Fitting a nanobody to protein N-terminal glutamine amidohydrolase

A surface that mixes greasy side chains with polar loops and charges poses a chemical problem: a binder must cover the hydrophobic parts while replacing the water it strips from the polar ones. The target here was such a surface on protein N-terminal glutamine amidohydrolase from Parasitengona. All structures and binding changes were computed, and none was measured in the lab.

Target sequence: MSVTSFKALSIPNKSDCIYTDEENIWKLCEYIKNTDQLRDCYVVFISNDIQATAVFQSKNGSELNDCLVVWDYHVFLIYAPENEEPMVYDFDTRLPFPCTLREFVIRSLKSESMMRSEYHRLFRVIRGEDYLKSLSSDRSRMRTADGTWIKDPPPYPCILNKDGTNNLDDLISMDKKRCQIGEVINFETFQRLFLKSLVC

Starting nanobody: QVQLVESGGALVQPGGSLRLSCAASGFTLRHLNVRWYRQAPGKEREWVAGMNPVLGTISYEDSVKGRFTISRDDARNTVYLQMNSLKPEDTAVYYCNVDFREEYWGQGTQVTVSS

Folding the sequences together gives this model.
């Protein structure tokens, strides 16, 4: 039985969340902002230096390769309250919503020994409170050079913070010198930080 | 403007060869898992070959193994399917397919192997 029966995030129906990973996760943080749960939330941007990030068990992936997709970046949320197993909220996974971080690591992220070193993943980890204050996206990545939408934008306004400047590309970048928001770590450190190896 | 376009389909005699192209615009194929499918009239679409740069793997359906070769040209943002020793049962519309943020398919290109 999942621990979600009493300590899950208090979130709306998943079907009410729309389309872009970073905005869906921002909306999730916003929904819970006045609860104790936000302080235990971490927003994770997964990418790498070549912006070719492998994720398995994706709704968008073909079953032939364990539902593998290769994205320029991906965003998910970890809910890690003290003394409980961390849970992952990933809007694009075929795994349960939420699933345990351990299951997500095993089935969705997988061992880096499976892939060539240039595809090894990096993780920008941002506290939920900081994410609410930091994300500012003008949705420019959803448009072609001539301004045409690649697909229909969400029906709500762009999420713009501070001076209204776009910083999504900075959050996607794994170059620590380009962006100081959150902490950029490799897969080994990510596992050590969140899985803690309490039994081993 | 985000699309995949197959080309190179033709009428060819048994034993002949063709090279199909799958060109992308609006996104880069270099690191993506690119797959070829085919669909004969009245049949379901079937997987033919795949190239996965992340895993470093190339795979083929058994009936085309040794005859078909998948390759890519990063400068042209294009993946190819070289088809040799073509047989009448290879007659189909050939599609390329990728998963980048979402699933994309090309329009297909017709290959007909007939004397």

Numbering runs sequentially along each chain, without an antibody scheme. At the start, the binder's CDR1 and CDR2 loops lay against hydrophobic target residues including V70 and Y119, while CDR3 reached the target's W71, D72 and K151. Each design was made from the best so far, called the parent.

The first design carried L32F/V54I, and predicted binding dropped. The binder's L32 in CDR1 and V54 in CDR2 had both rested on target V70. Both grew larger, so crowding was plausible, but the complex could not be modelled reliably and neither mutation could be singled out.

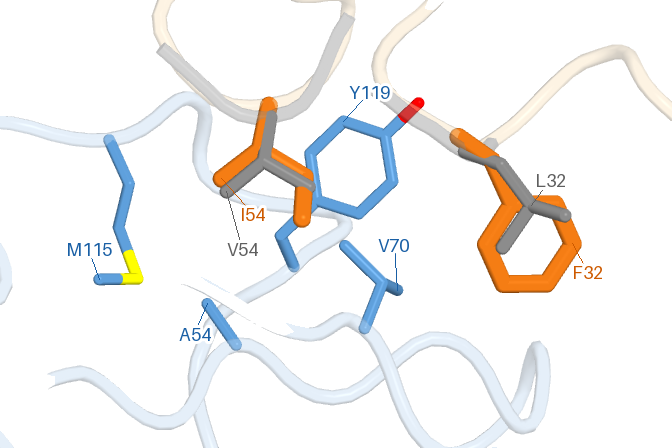
L32F/V54I near target A54, V70, M115 and Y119, with old side chains gray, new ones orange and target residues blue. Here and below, any dashes link polar atoms that lie close in one sampled model; the text goes by what most predictions agree on, which may be fewer bonds.

E102Q, in CDR3, seemed not to matter for predicted binding. The glutamate had formed a salt bridge with target K151, whereas the neutral glutamine only grazed target N60. That ion pair appeared dispensable, and the parent was retained.

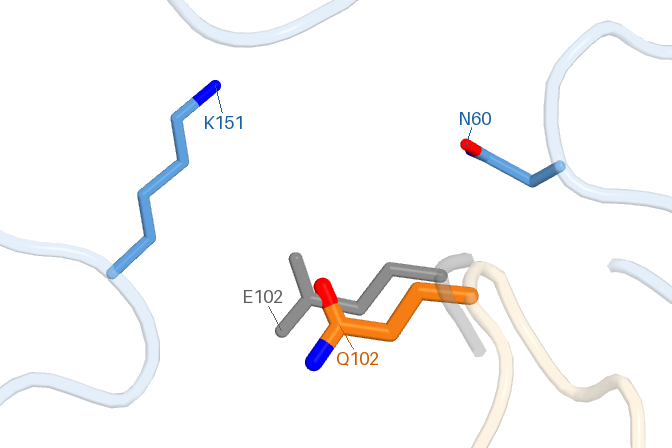
E102Q with target N60 and K151.

The D99E/R101L form was predicted to perform worse than the parent. In CDR3, D99 had skirted the target's loop from N60 to S62, while R101 had lain against target W71 and paired with D72. Leucine cannot keep that salt bridge, but with no dependable model of the complex the cause stayed open.

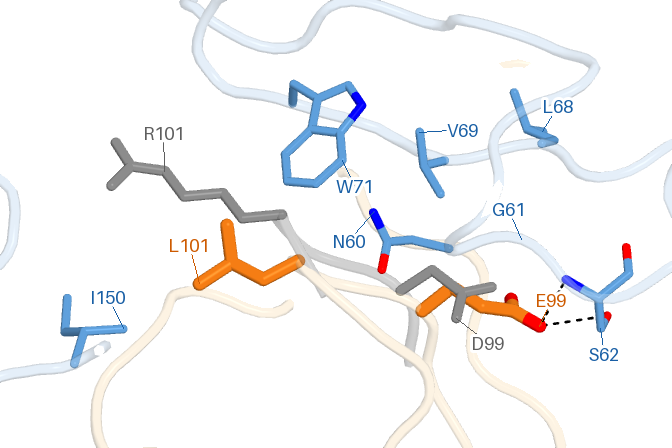
D99E/R101L near target N60, S62, V69 and W71.

The N33Q/V54L variant's modelled grip was about as tight as before. In CDR1, Q33 hydrogen-bonded to target N65, which N33 had only brushed, and also met L68. The binder's L54 left target V70 for A54, F56 and M115, keeping its contact with Y119 and its backbone bond to R116. The new contacts brought no clear gain, and the pair was set aside.

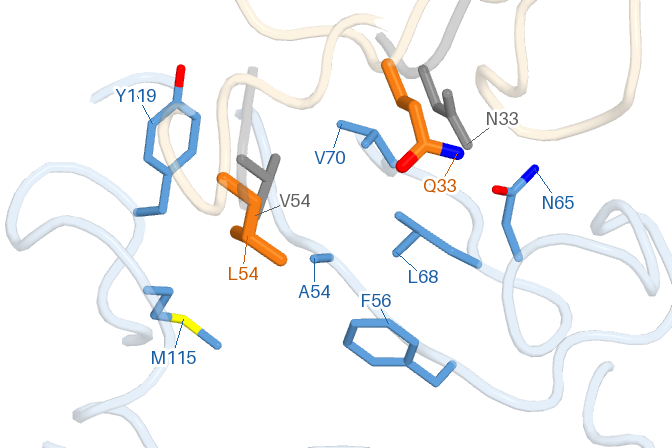
N33Q/V54L with target A54, F56, N65, L68, V70 and M115.

With H31W/R101Y, predicted binding fell sharply. H31 in CDR1 had nestled against target I50, A52 and Y119, hydrogen-bonding to the tyrosine, and R101 had supplied the charge opposite target D72. Bulky aromatics may have suited neither place, though no trustworthy arrangement emerged to show this.

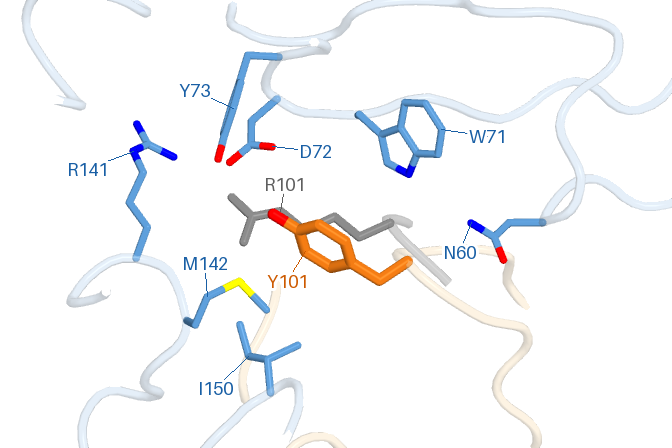
R101Y, from H31W/R101Y, near target W71, D72, Y73 and R141.

L55F, in CDR2, seemed to help predicted binding. The leucine had touched target L68, whereas the phenylalanine settled against F56, M114 and M115. An aromatic ring and flexible methionines make good neighbours for a phenyl group, which probably explained the gain. The binder's P53, D99 and R101 also gained backbone hydrogen bonds. This design became the parent.

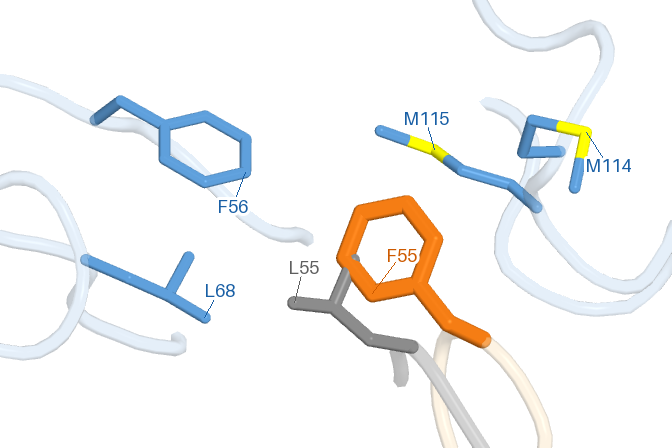
L55F with target F56, L68, M114 and M115.

The H31Y form did worse than this parent in the prediction. Tyrosine still met target I50, A52 and Y119, but the hydrogen bond to Y119 now came from the binder's backbone instead of its side chain. The smaller histidine ring seemed better placed to make that bond.

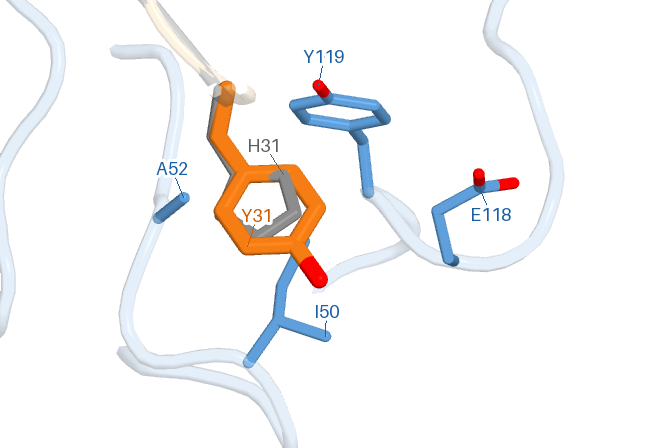
H31Y with target I50, A52, E118 and Y119.

The E102R variant's predicted grip was looser than before. The old and new side chains both lay against target N60, so the contacts did not explain the loss. Since glutamine had been tolerated, the added positive charge or length was a likelier cause than the missing acid.

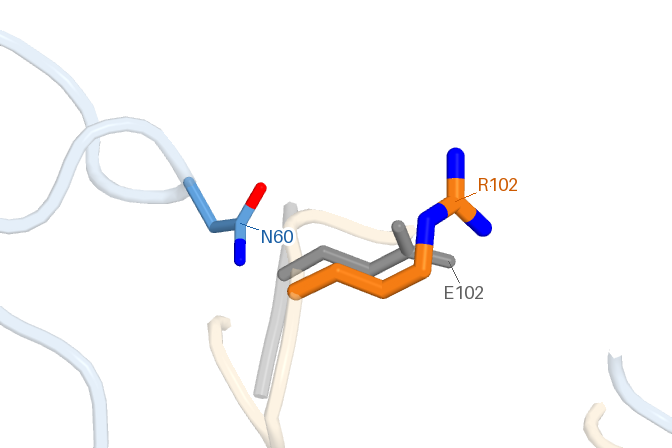
E102R beside target N60.

With R101V, modelled binding dropped. Arginine had leaned on target W71, formed a salt bridge with D72 and made a backbone bond to V70, while valine hardly reached W71 or N60. Although the mutation removed a positive charge near target R141, the long, basic side chain was apparently worth more.

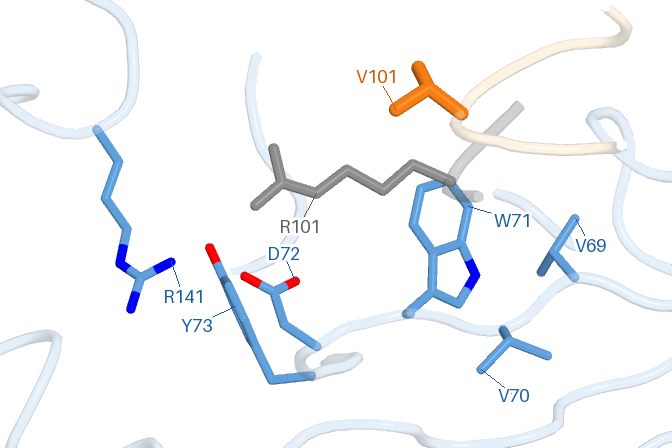
R101V with target V70, W71, D72 and R141.

E103Q, in CDR3, appeared to improve predicted binding. The glutamate had been tied to target N60 only through the backbone. Glutamine lay against N60 and hydrogen-bonded to the backbone of G61, perhaps because an amide can donate a hydrogen bond where a carboxylate cannot. The binder's N33 and R35 also gained bonds to target N65 and S62, respectively. E103Q joined L55F in the parent.

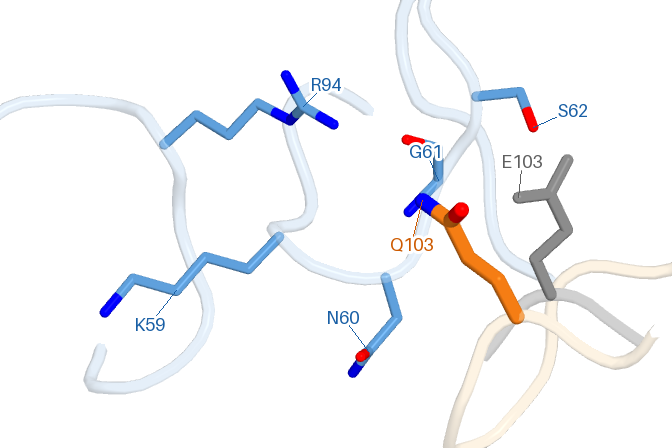
E103Q with target K59, N60, G61 and S62.

H31Y, made again in this background, was predicted to perform far worse than the parent. The side-chain bond to target Y119 again gave way to a backbone one, and the binder's N33 and R35 lost their new bonds. Added contact with target I50 evidently did not compensate.

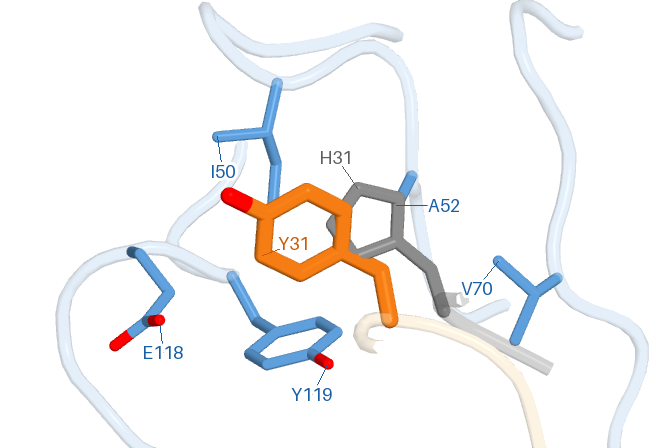
H31Y with target I50, A52, V70 and Y119.

The D99V variant had a looser predicted grip. In this parent, the aspartate sat against target N60, G61 and S62, hydrogen-bonding to the serine's side chain and backbone. Valine can make no such side-chain bonds and met target V69 instead. This loop seemed to call for a polar partner.

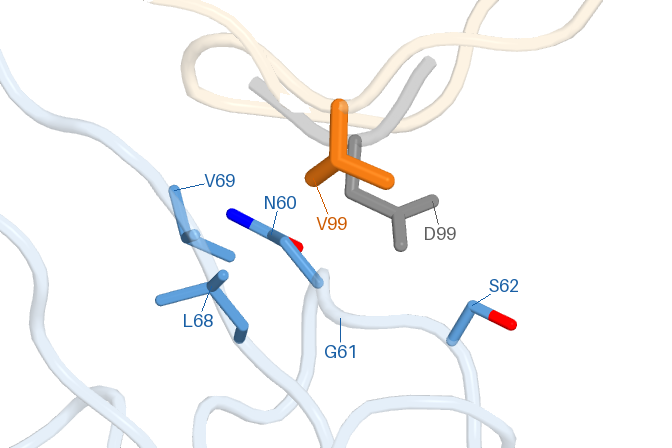
D99V with target N60, G61, S62 and V69.

With L32F alone, predicted binding dropped steeply. Phenylalanine touched target V70 just as leucine had, but the binder's N33, R35 and D99 lost contacts with target N65, S62 and N60. The larger ring may have nudged the binder out of place, which would also fit the result for L32F/V54I.

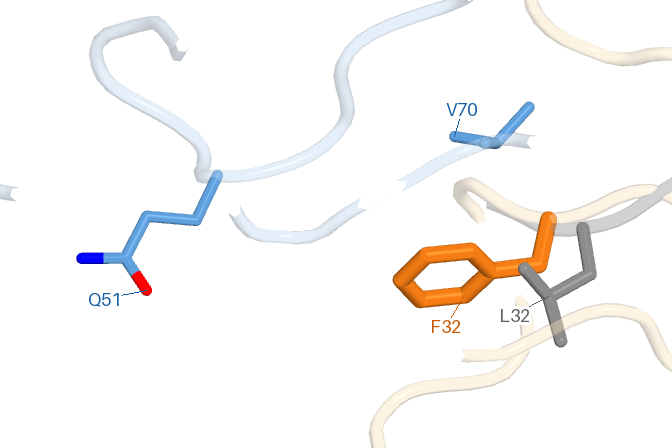
L32F with target Q51 and V70.

F100L, in CDR3, seemed to hurt predicted binding badly. The phenylalanine had covered target V70 and W71. Leucine kept the backbone bond to W71 but lost that packing, and the binder's L32 also came away from V70. The broad ring probably held this hydrophobic cluster together.

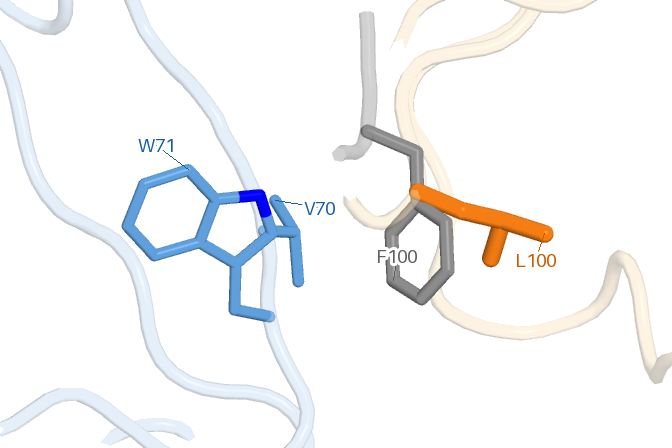
F100L with target V70 and W71.

The F55G form fared far worse than the parent in the prediction. Having no side chain, glycine lost target F56 and scarcely reached M114 and M115, and the binder's bonds to target S62 also disappeared. Glycine may have loosened the loop too, but the result supported the value of filling this patch.

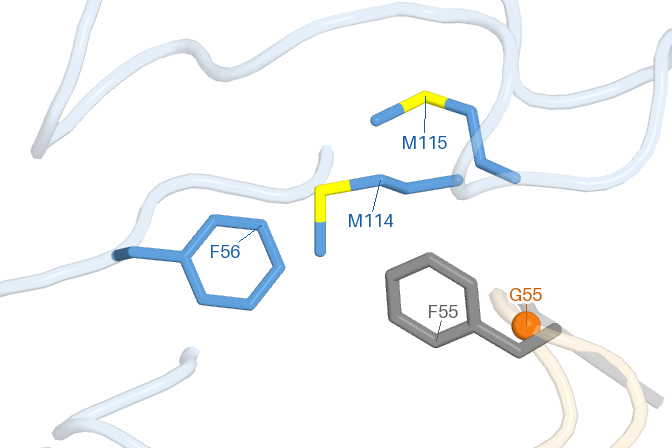
F55G with target F56, M114 and M115.

The R30K/N33V variant's predicted grip was tighter than before. In CDR1, R30 had made no lasting contact, and K30 only brushed target Y119. V33 traded the asparagine's hydrogen bond to target N65 for hydrophobic contact with L68, while the binder's R35 and D99 each lost a bond to S62. The valine's packing was a plausible source of the gain, but neither mutation was tested alone. Both were kept.

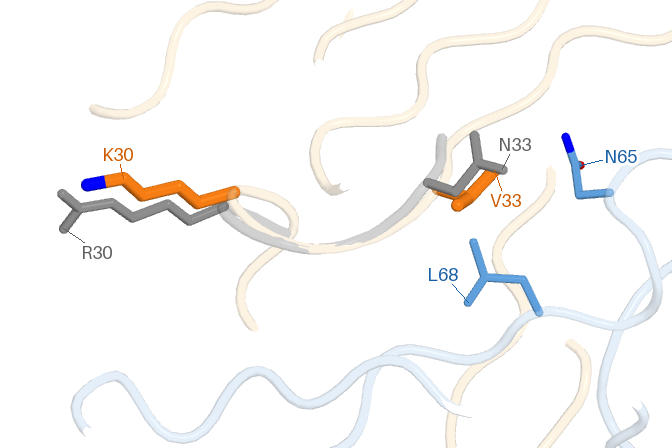
R30K/N33V with target N65 and L68.

The best design overall was therefore R30K/N33V/L55F/E103Q. It was predicted to bind far better than the starting nanobody, and its interface was modelled with confidence.

Final sequence: QVQLVESGGALVQPGGSLRLSCAASGFTLKHLVVRWYRQAPGKEREWVAGMNPVFGTISYEDSVKGRFTISRDDARNTVYLQMNSLKPEDTAVYYCNVDFREQYWGQGTQVTVSS

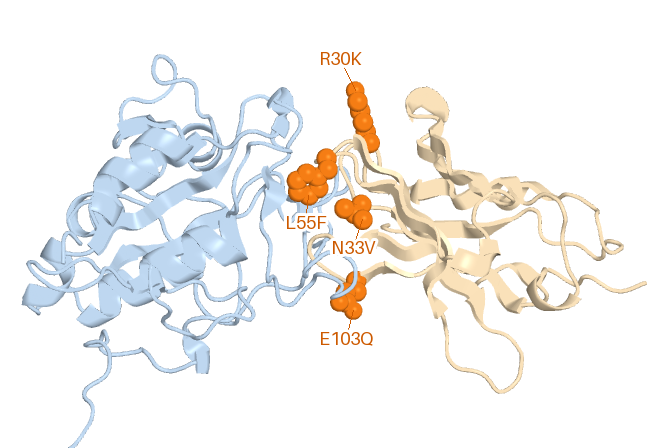
The whole final complex, with the target pale blue, the binder pale orange and side chains that differ from the start as orange spheres.

The predictions favored hydrophobic side chains matched in size to each patch. Binder position 55 did best with phenylalanine against target F56, M114 and M115, and position 100 with phenylalanine over V70 and W71, whereas position 32 preferred leucine beside V70. In the final model, the binder's V33 met target L68, its V54 met A54, M115 and Y119, and its framework residues Y37 and W47 covered L64.

Around these patches, the predictions favored specific polar partners on the binder: histidine at 31 for target Y119, aspartate at 99 and neutral glutamine at 103 for the loop from N60 to S62, and arginine at 101 for D72 and, in the final model, D21. They argued against larger aromatics at 31 or 32, smaller side chains at 55 or 100, valine at 99 or 101, and arginine at 102.